Target, the divalent-cation tolerance protein CutA from Candidatus Marinimicrobia: MDNNVFKVETTVDSLDVGEMIARITLSEKLCGCVQIIPDVTSYYHWNGKLTRSNEILVVFKTTTSRVSELMARIKEIHPYEIPEILAQEINLIDKGYHGWLDDVMKETPQ
Starting nanobody: QVQLVESGGGLVQAGGSLRLSCVVSGSTIDNNLMGWYRQAPGKQRELVAAIINSRVPYYVDSVKGRFTISKDNAKKTVYLQMNSLKPEDTADYFCNLRFRTRGSSRVWGQGTQVTVSS

Here is the predicted structure of the unmutated complex.
């Protein structure tokens, strides 16, 4: 059975925290790649008020075998009480990239 | 008003040890994120170690195995035990508190100087 690819996303409010999450999850082999996108403008209601904030989007690439553990680990180390953590299965993926991702994630995490 | 006060810095020979303390007033530290940062002259302030929740510490590679972060929730104090100090660890060390709420803010201490002589 193929080990499909998932894209996982979360947001944080500072680059140092995003880098920390990326380094932890990569070192534990819970994902193979992390992209950090700064300067995201977020709008949402919080405590009954329309809120605007500047956030940082963190995007992880992982596999079916690791996605649940990755999401749980992100929640554990996340600075927010109720963090945005979303996962999306990728239906079509370049074969070379898929092979690379499988290779970098094949070691057992510590 | 939330205040953080660092102490325990000083001059130490390479290979030596120091223990930094950060006392927090005006807030609890139970489920808040606590961290230690450092800033060498002319450099940007960089993360050194963090306690992201009550039991999960993080360390940058340059200090892993040498530094240990811990906290005492009852004393509202965060510690940084620094062993096997190197001259490149010379910097001002700052404690940081981050409240775990969306759109959270950070509180910084005034810092404590660590100088490691060769």
């Amino acid at each position: 059975m193929d080990n499909n690819v998932f894209k996982v996303e979360t947001t944080v409010d500072s680059l140092d925290v995003g880098e920390m999450i990326a380094r932890i999850t990569l070192s534990e082999k819970l994902c193979g790649c992390v992209q950090i996108i700064p300067d995201v403008t977020s709008y949402y209601h919080w405590n009954g008020k329309l809120t605007r904030s500047n956030e940082i989007l963190v995007v992880f690439k992982t596999t079916t075998s690791r996605v649940s553990e990755l999401m749980a680990r992100i929640k554990e180390i996340h600075p927010y009480e109720i963090p945005e953590i979303l996962a999306q299965e990728i239906n079509l993926i370049d074969k070379g990239y898929h092979g690379w991702l499988d290779d970098v994630m094949k070691e057992t995490p510590q | 008003q939330v205040q953080l006060v660092e102490s325990g810095g000083g001059l130490v020979q390479a290979g030596g040890s120091l223990r930094l303390s950060c006392v927090v007033s005006g807030s609890t530290i139970d489920n808040n994120l606590m961290g230690w940062y450092r800033q060498a002259p002319g450099k940007q302030r960089e993360l050194v170690a963090a306690i992201i929740n009550s039991r999960v510490p993080y360390y940058v590679d340059s200090v892993k195995g040498r530094f240990t972060i811990s906290k005492d929730n009852a004393k509202k104090t965060v510690y940084l035990q620094m062993n096997s100090l190197k001259p490149e660890d010379t910097a001002d060390y700052f404690c940081n508190l981050r409240f775990r709420t969306r759109g959270s803010s950070r509180v910084w201490g005034q810092g404590t100087q660590v100088t490691v002589s060769s």

Structures and binding effects alike are computed rather than measured, and either could be wrong.

## Arg100 to Tyr

The first candidate carried a single mutation in CDR3, Arg100 to Tyr, with residues numbered sequentially along each chain shown. Predicted binding was weaker, so the starting design remained the current lead. Neither version had a pose reliable enough to assign contacts to residue 100. The mutation exchanged a positively charged side chain for an uncharged aromatic one, and the lost charge may have mattered, but no contact was available to confirm it.

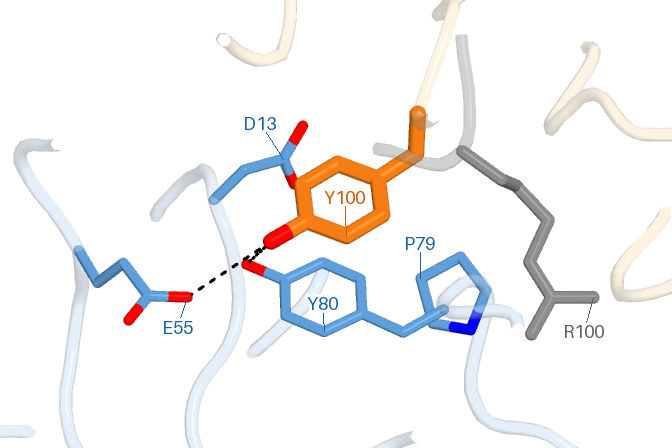
Arg100 to Tyr in the binder, old side chain gray and new one orange, with the old binder laid onto the new pose and target residues Asp13, Glu55, Pro79 and Tyr80 in blue. These views use one predicted model apiece and draw its polar contacts as dashes; the text follows the consensus of the predictions, so the two can differ.

## Arg55 to Tyr, Arg98 to Ala, Arg106 to Leu

This candidate combined Arg55 to Tyr in CDR2 with Arg98 to Ala and Arg106 to Leu in CDR3. It brought a predicted loss of binding, and the lead did not change. Together the mutations removed three positive charges, a plausible handicap if the target site is acidic. With no dependable pose before or after, the loss could not be assigned to any one of the three positions.

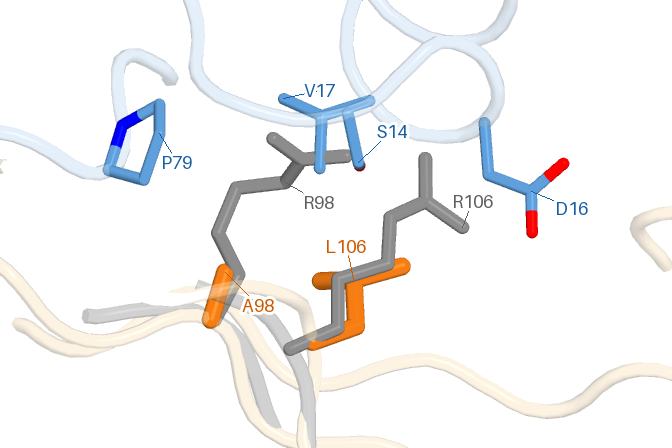
Arg98 to Ala and Arg106 to Leu in the binder, with the old binder laid onto the new pose and target residues Ser14, Asp16, Val17 and Pro79.

## Arg106 to Gln

Here Arg106, near the end of CDR3, was changed to Gln. Predicted affinity stayed about level, and the starting design was kept. Glutamine is polar like arginine but has no charge, so the charge at this position may not have been essential. The pose was too uncertain to show what either side chain did at the interface.

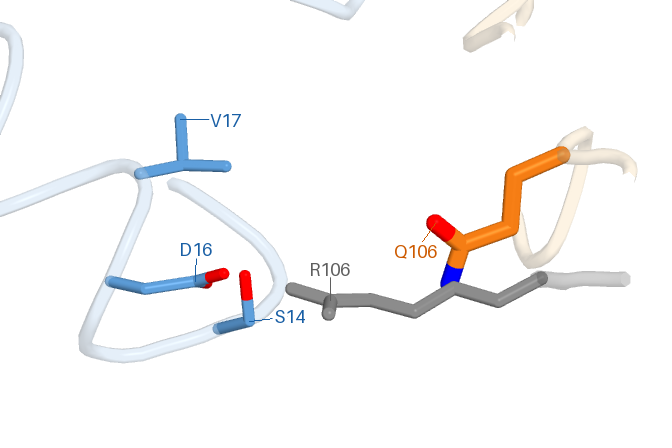
Arg106 to Gln in the binder, beside target residues Ser14, Asp16 and Val17.

## Arg102 to Gln

The same type of exchange was then made in the middle of CDR3, Arg102 to Gln. This time predicted binding was weaker, and the starting design stayed in the lead. The contacts of residue 102 could not be read with confidence in either version. Since glutamine keeps the polarity but not the charge, the result hints that a positive charge was more useful here than at position 106.

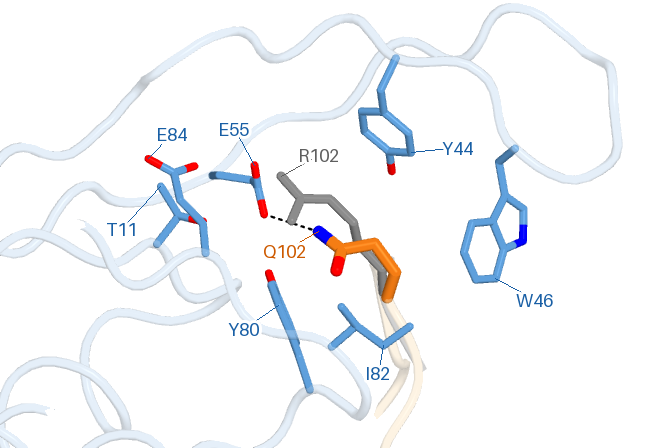
Arg102 to Gln in the binder, with target residues Thr11, Tyr44, Trp46, Glu55, Tyr80, Ile82 and Glu84.

## Leu33 to Glu, Ile52 to Met, Ser104 to His

One mutation fell in each CDR: Leu33 to Glu in CDR1, Ile52 to Met in CDR2 and Ser104 to His in CDR3. Predicted affinity fell, and the lead was unchanged. The most drastic exchange was at position 33, where a greasy side chain became a negatively charged one, which may have been unfavorable. Without a trustworthy pose or single mutations, the three effects could not be separated.

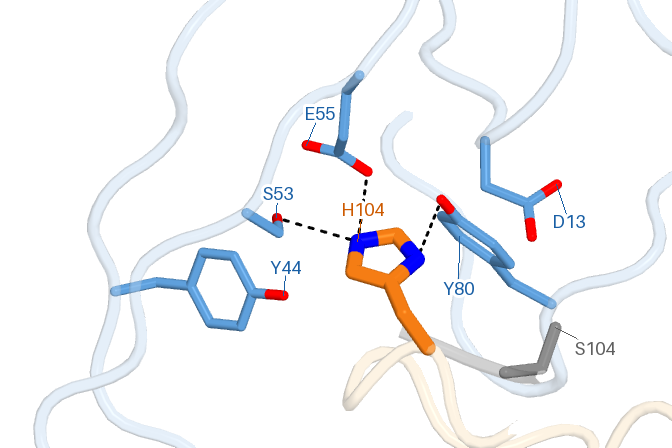
Ser104 to His in the binder, with target residues Asp13, Tyr44, Ser53, Glu55 and Tyr80.

## Ser105 to Gly

The next mutation, Ser105 to Gly, lay late in CDR3. Predicted binding was stronger, and this candidate became the current lead. Gly105 made only a fleeting contact with the target's Asp13, too little to explain the gain. Glycine's small size and flexibility may have let the loop settle more favorably, though the starting pose was too unclear for a direct comparison.

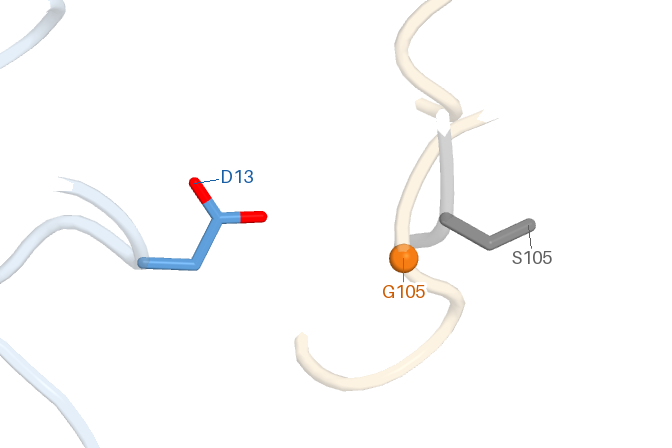
Ser105 to Gly in the binder, near target residue Asp13.

## Tyr58 to Met

In the new lead, Tyr58 at the end of CDR2 lay against the target's Met20 and Ile24. Its mutation to Met gave weaker predicted binding, and the lead was retained. The candidate no longer had a clear pose, so the fate of those contacts is unknown. Methionine is also hydrophobic, which suggests that the tyrosine's aromatic ring offered something a flexible chain did not.

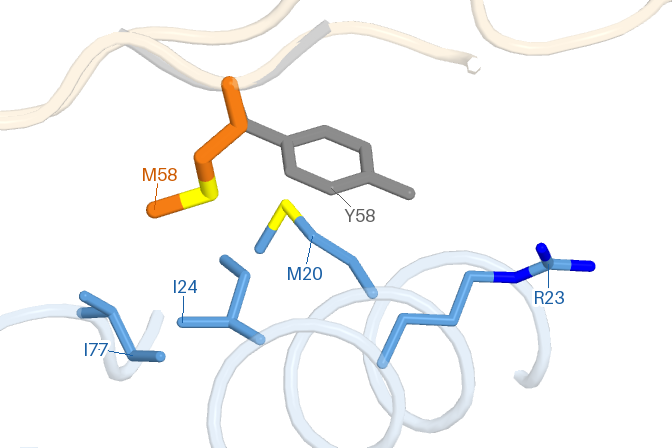
Tyr58 to Met in the binder, with target residues Met20, Arg23, Ile24 and Ile77.

## Arg100 to Pro

Position 100 was revisited with a different mutation, Arg100 to Pro. The result was a predicted gain, and this candidate took over as the lead. In the previous lead, the Arg100 side chain had hydrogen-bonded to the backbone of the target's Pro79 and Tyr80 and rested against Glu81. Pro100 gave up all of that but kept a backbone-to-backbone hydrogen bond with Glu81. Elsewhere, the binder's Leu47 lost its contact with Met20. The improvement came despite fewer contacts, perhaps because proline's rigidity helped hold the loop in shape.

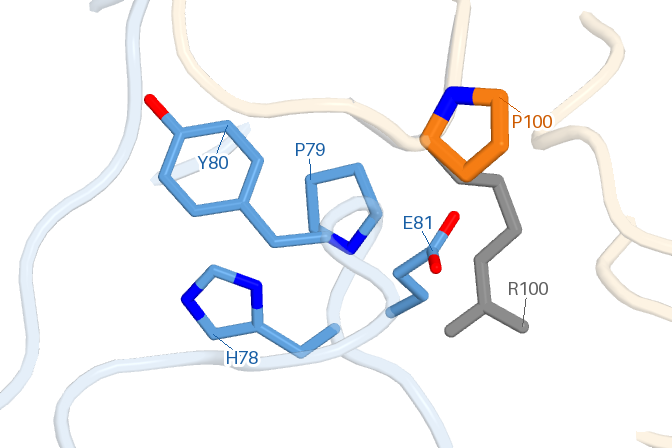
Arg100 to Pro in the binder, with target residues His78, Pro79, Tyr80 and Glu81.

## Asn32 to Arg, Val56 to Ile, Arg106 to Gln

Three mutations were added together: Asn32 to Arg in CDR1, Val56 to Ile in CDR2 and Arg106 to Gln in CDR3. Predicted affinity rose, and the combination was carried forward. Ile56 settled against the target's Glu76, where Val56 had made only passing contact with Arg73 and Glu76; the larger side chain may have filled the space better. Arg55, itself unchanged, gained a salt bridge with Glu76. Against this, residue 106 lost its salt bridge with Asp16, and residue 32 had no lasting contact before or after. The gain belongs to the set, not to any one member.

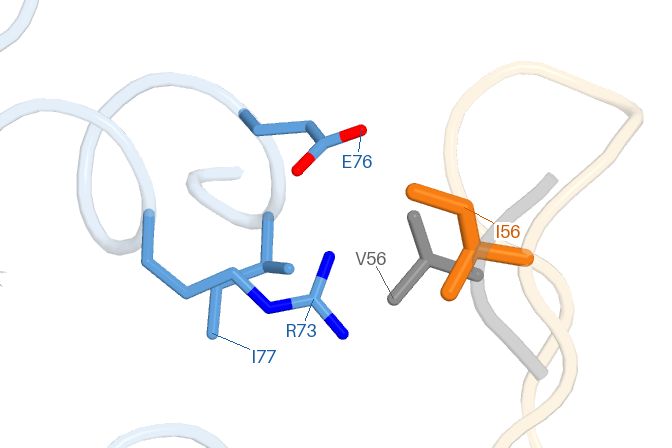
Val56 to Ile in the binder, with target residues Arg73, Glu76 and Ile77.

## Tyr58 to His

Tyr58, which now lay against the target's Met20, Arg23 and Ile24, was changed to His. Predicted binding was weaker, so the current lead held. His58 still touched Met20 and Ile24 but lost Arg23. Histidine keeps an aromatic ring, but a smaller and more polar one, which may have suited this largely hydrophobic patch less well.

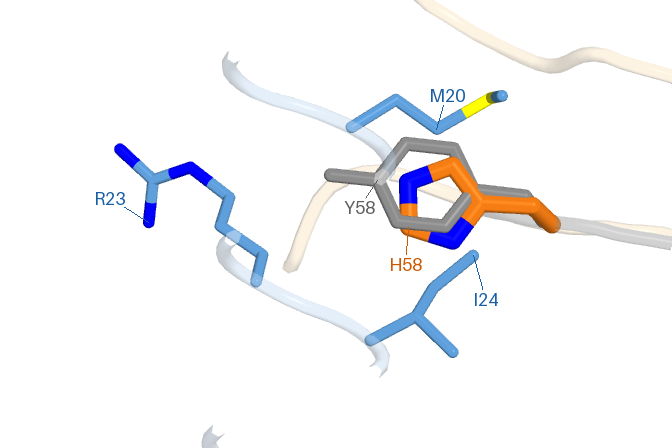
Tyr58 to His in the binder, with target residues Met20, Arg23 and Ile24.

## Tyr58 to Arg

A further mutation at the same position, Tyr58 to Arg, produced a large predicted loss, and the lead again stayed in place. The contacts with Met20, Arg23 and Ile24 could not be traced, because the candidate had no reliable pose. A likely reason is charge: arginine would place a positive group near hydrophobic residues and the target's own positively charged Arg23.

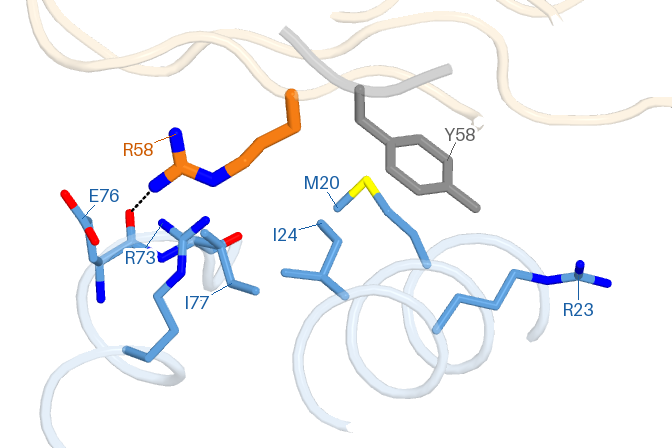
Tyr58 to Arg in the binder, with target residues Met20, Arg23, Ile24, Arg73, Glu76 and Ile77.

## Asn53 to Ser, Arg55 to Lys, Gly105 to Ile

This candidate joined two CDR2 mutations, Asn53 to Ser and Arg55 to Lys, with Gly105 to Ile in CDR3. Predicted affinity fell, and the lead was not replaced. Ser53 preserved the side-chain hydrogen bond to the backbone of the target's Glu76, but Lys55 did not keep Arg55's salt bridge with that residue. Ile105 lost the faint contact with Asp13, while the neighboring Ser104 gained a hydrogen bond to it. Bulky isoleucine may have fitted the loop less well than glycine, but the combination leaves the cause open.

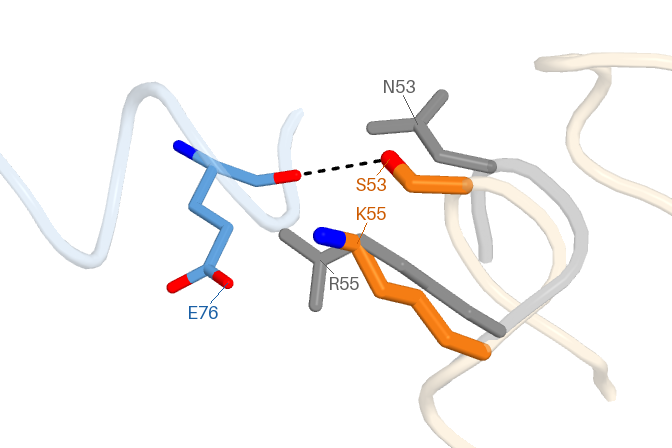
Asn53 to Ser and Arg55 to Lys in the binder, with target residue Glu76.

## Tyr58 to Phe

Tyr58 to Phe removed only the hydroxyl group from the side chain. Predicted binding was essentially unchanged, and the existing lead was kept. Phe58 lay against the same three target residues, Met20, Arg23 and Ile24, which suggests that the ring mattered more than the hydroxyl. The modelled salt bridge between the binder's Arg55 and Glu76 disappeared, with no predicted penalty overall.

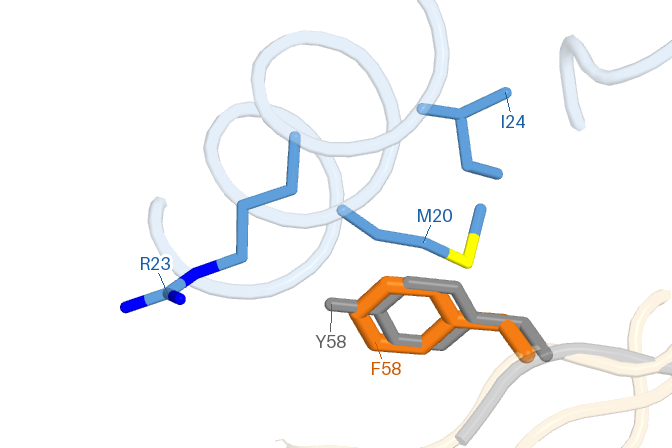
Tyr58 to Phe in the binder, with target residues Met20, Arg23 and Ile24.

## Asn53 to Arg, Arg55 to Tyr, Phe99 to Ser

The mutations here were Asn53 to Arg and Arg55 to Tyr in CDR2, plus Phe99 to Ser in CDR3. Predicted binding was stronger, and this candidate became the lead. Asn53 had hydrogen-bonded to the backbone of Glu76 alone; the Arg53 side chain reached the backbone of Glu76, His78 and Tyr80, probably helped by its greater length. Tyr55 replaced the salt bridge to Glu76 with a hydrogen bond. Ser99 kept the same marginal contact with Pro79 and Tyr80 that Phe99 had made. The new contacts centered on Arg53, but its separate contribution was not tested.

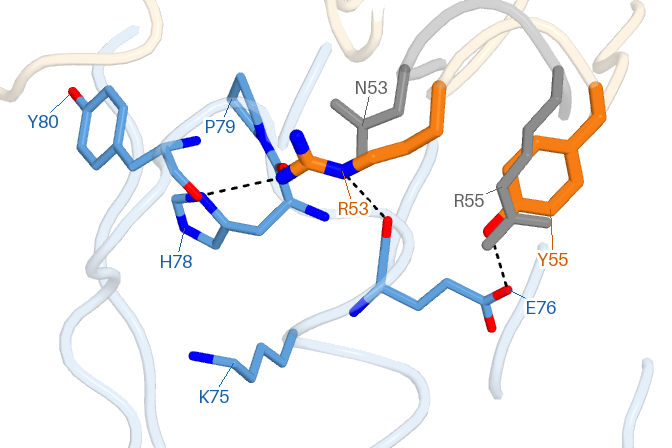
Asn53 to Arg and Arg55 to Tyr in the binder, with target residues Lys75, Glu76, His78, Pro79 and Tyr80.

## Tyr58 to Val

With Tyr58 to Val, predicted affinity dropped sharply, and the lead was unaffected. Val58 still met Met20 and Ile24 but lost Arg23. Nearby, Tyr55 lost its hydrogen bond to Glu76 and Ile56 its contact with the same residue. Valine is hydrophobic but small and not aromatic, so it probably left part of the tyrosine's space unfilled.

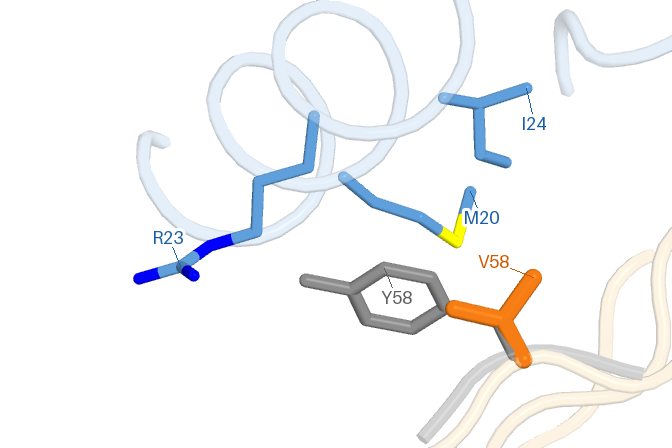
Tyr58 to Val in the binder, with target residues Met20, Arg23 and Ile24.

## Leu33 to Val

Leu33 in CDR1, which nestled against the target's Val17, Met20 and Pro79, was shortened to Val. Predicted binding held steady, and the current lead stayed. Val33 kept only the contact with Pro79, while Arg98 of the binder gained one with that residue. Both side chains are hydrophobic, which may be why the exchange was tolerated.

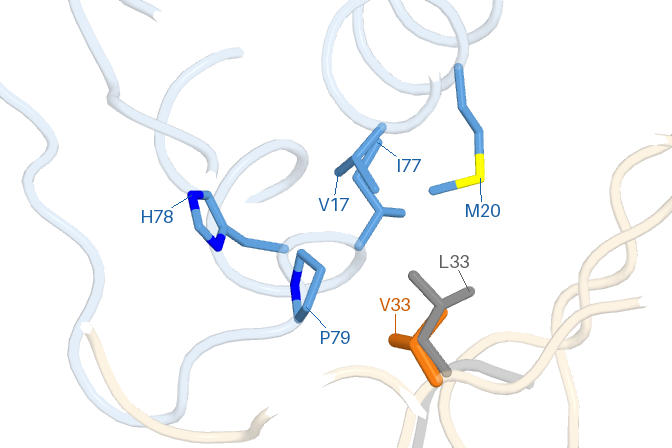
Leu33 to Val in the binder, with target residues Val17, Met20, Ile77, His78 and Pro79.

## The overall best design

The best design was the candidate that introduced Arg53, Tyr55 and Ser99, on top of Gly105, Pro100, Arg32, Ile56 and Gln106. Its predicted binding was far stronger than the start's, with moderate confidence in the modelled interface.

Final nanobody: QVQLVESGGGLVQAGGSLRLSCVVSGSTIDNRLMGWYRQAPGKQRELVAAIIRSYIPYYVDSVKGRFTISKDNAKKTVYLQMNSLKPEDTADYFCNLRSPTRGSGQVWGQGTQVTVSS

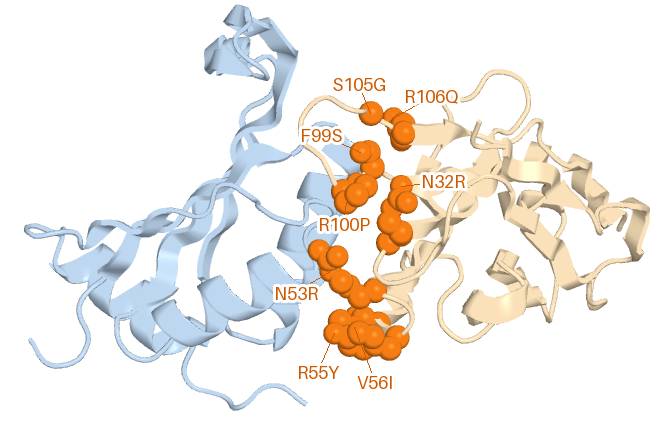
The whole final complex, with the target in pale blue, the binder in pale orange and the side chains that differ from the start as orange spheres.

## What this target wants from a binder

The clearest lesson concerns position 58. The predictions favor a large, mainly hydrophobic aromatic side chain against the target's Met20, Arg23 and Ile24. Tyr and Phe served equally well; His and Met were weaker, and Val and Arg much weaker. Around it, hydrophobic residues suit positions 33 and 52, which meet Met20 and neighboring residues. Leu and Val were interchangeable at 33.

Along the edge formed by Glu76, His78 and Tyr80, the predictions favor a long side chain at 53 that can hydrogen-bond to the target's backbone, with Tyr at 55 and Ile at 56 meeting Glu76. These came in combinations, so their individual value is uncertain.

In CDR3, the target's acidic residues favor arginine. In the final model, Arg98 formed salt bridges with Asp13 and Asp16, and Arg102 formed one with Glu55. Losing Arg102 was unfavorable by itself; Arg98 was removed only alongside other mutations. Charge at 106 appears dispensable. Pro at 100 and Gly at 105 were each favored alone, probably through loop shape more than added contacts.

The predictions advise against charged or small side chains at 58, against removing the charge at 102, and, less certainly, against an acidic residue at 33 or a bulky one at 105.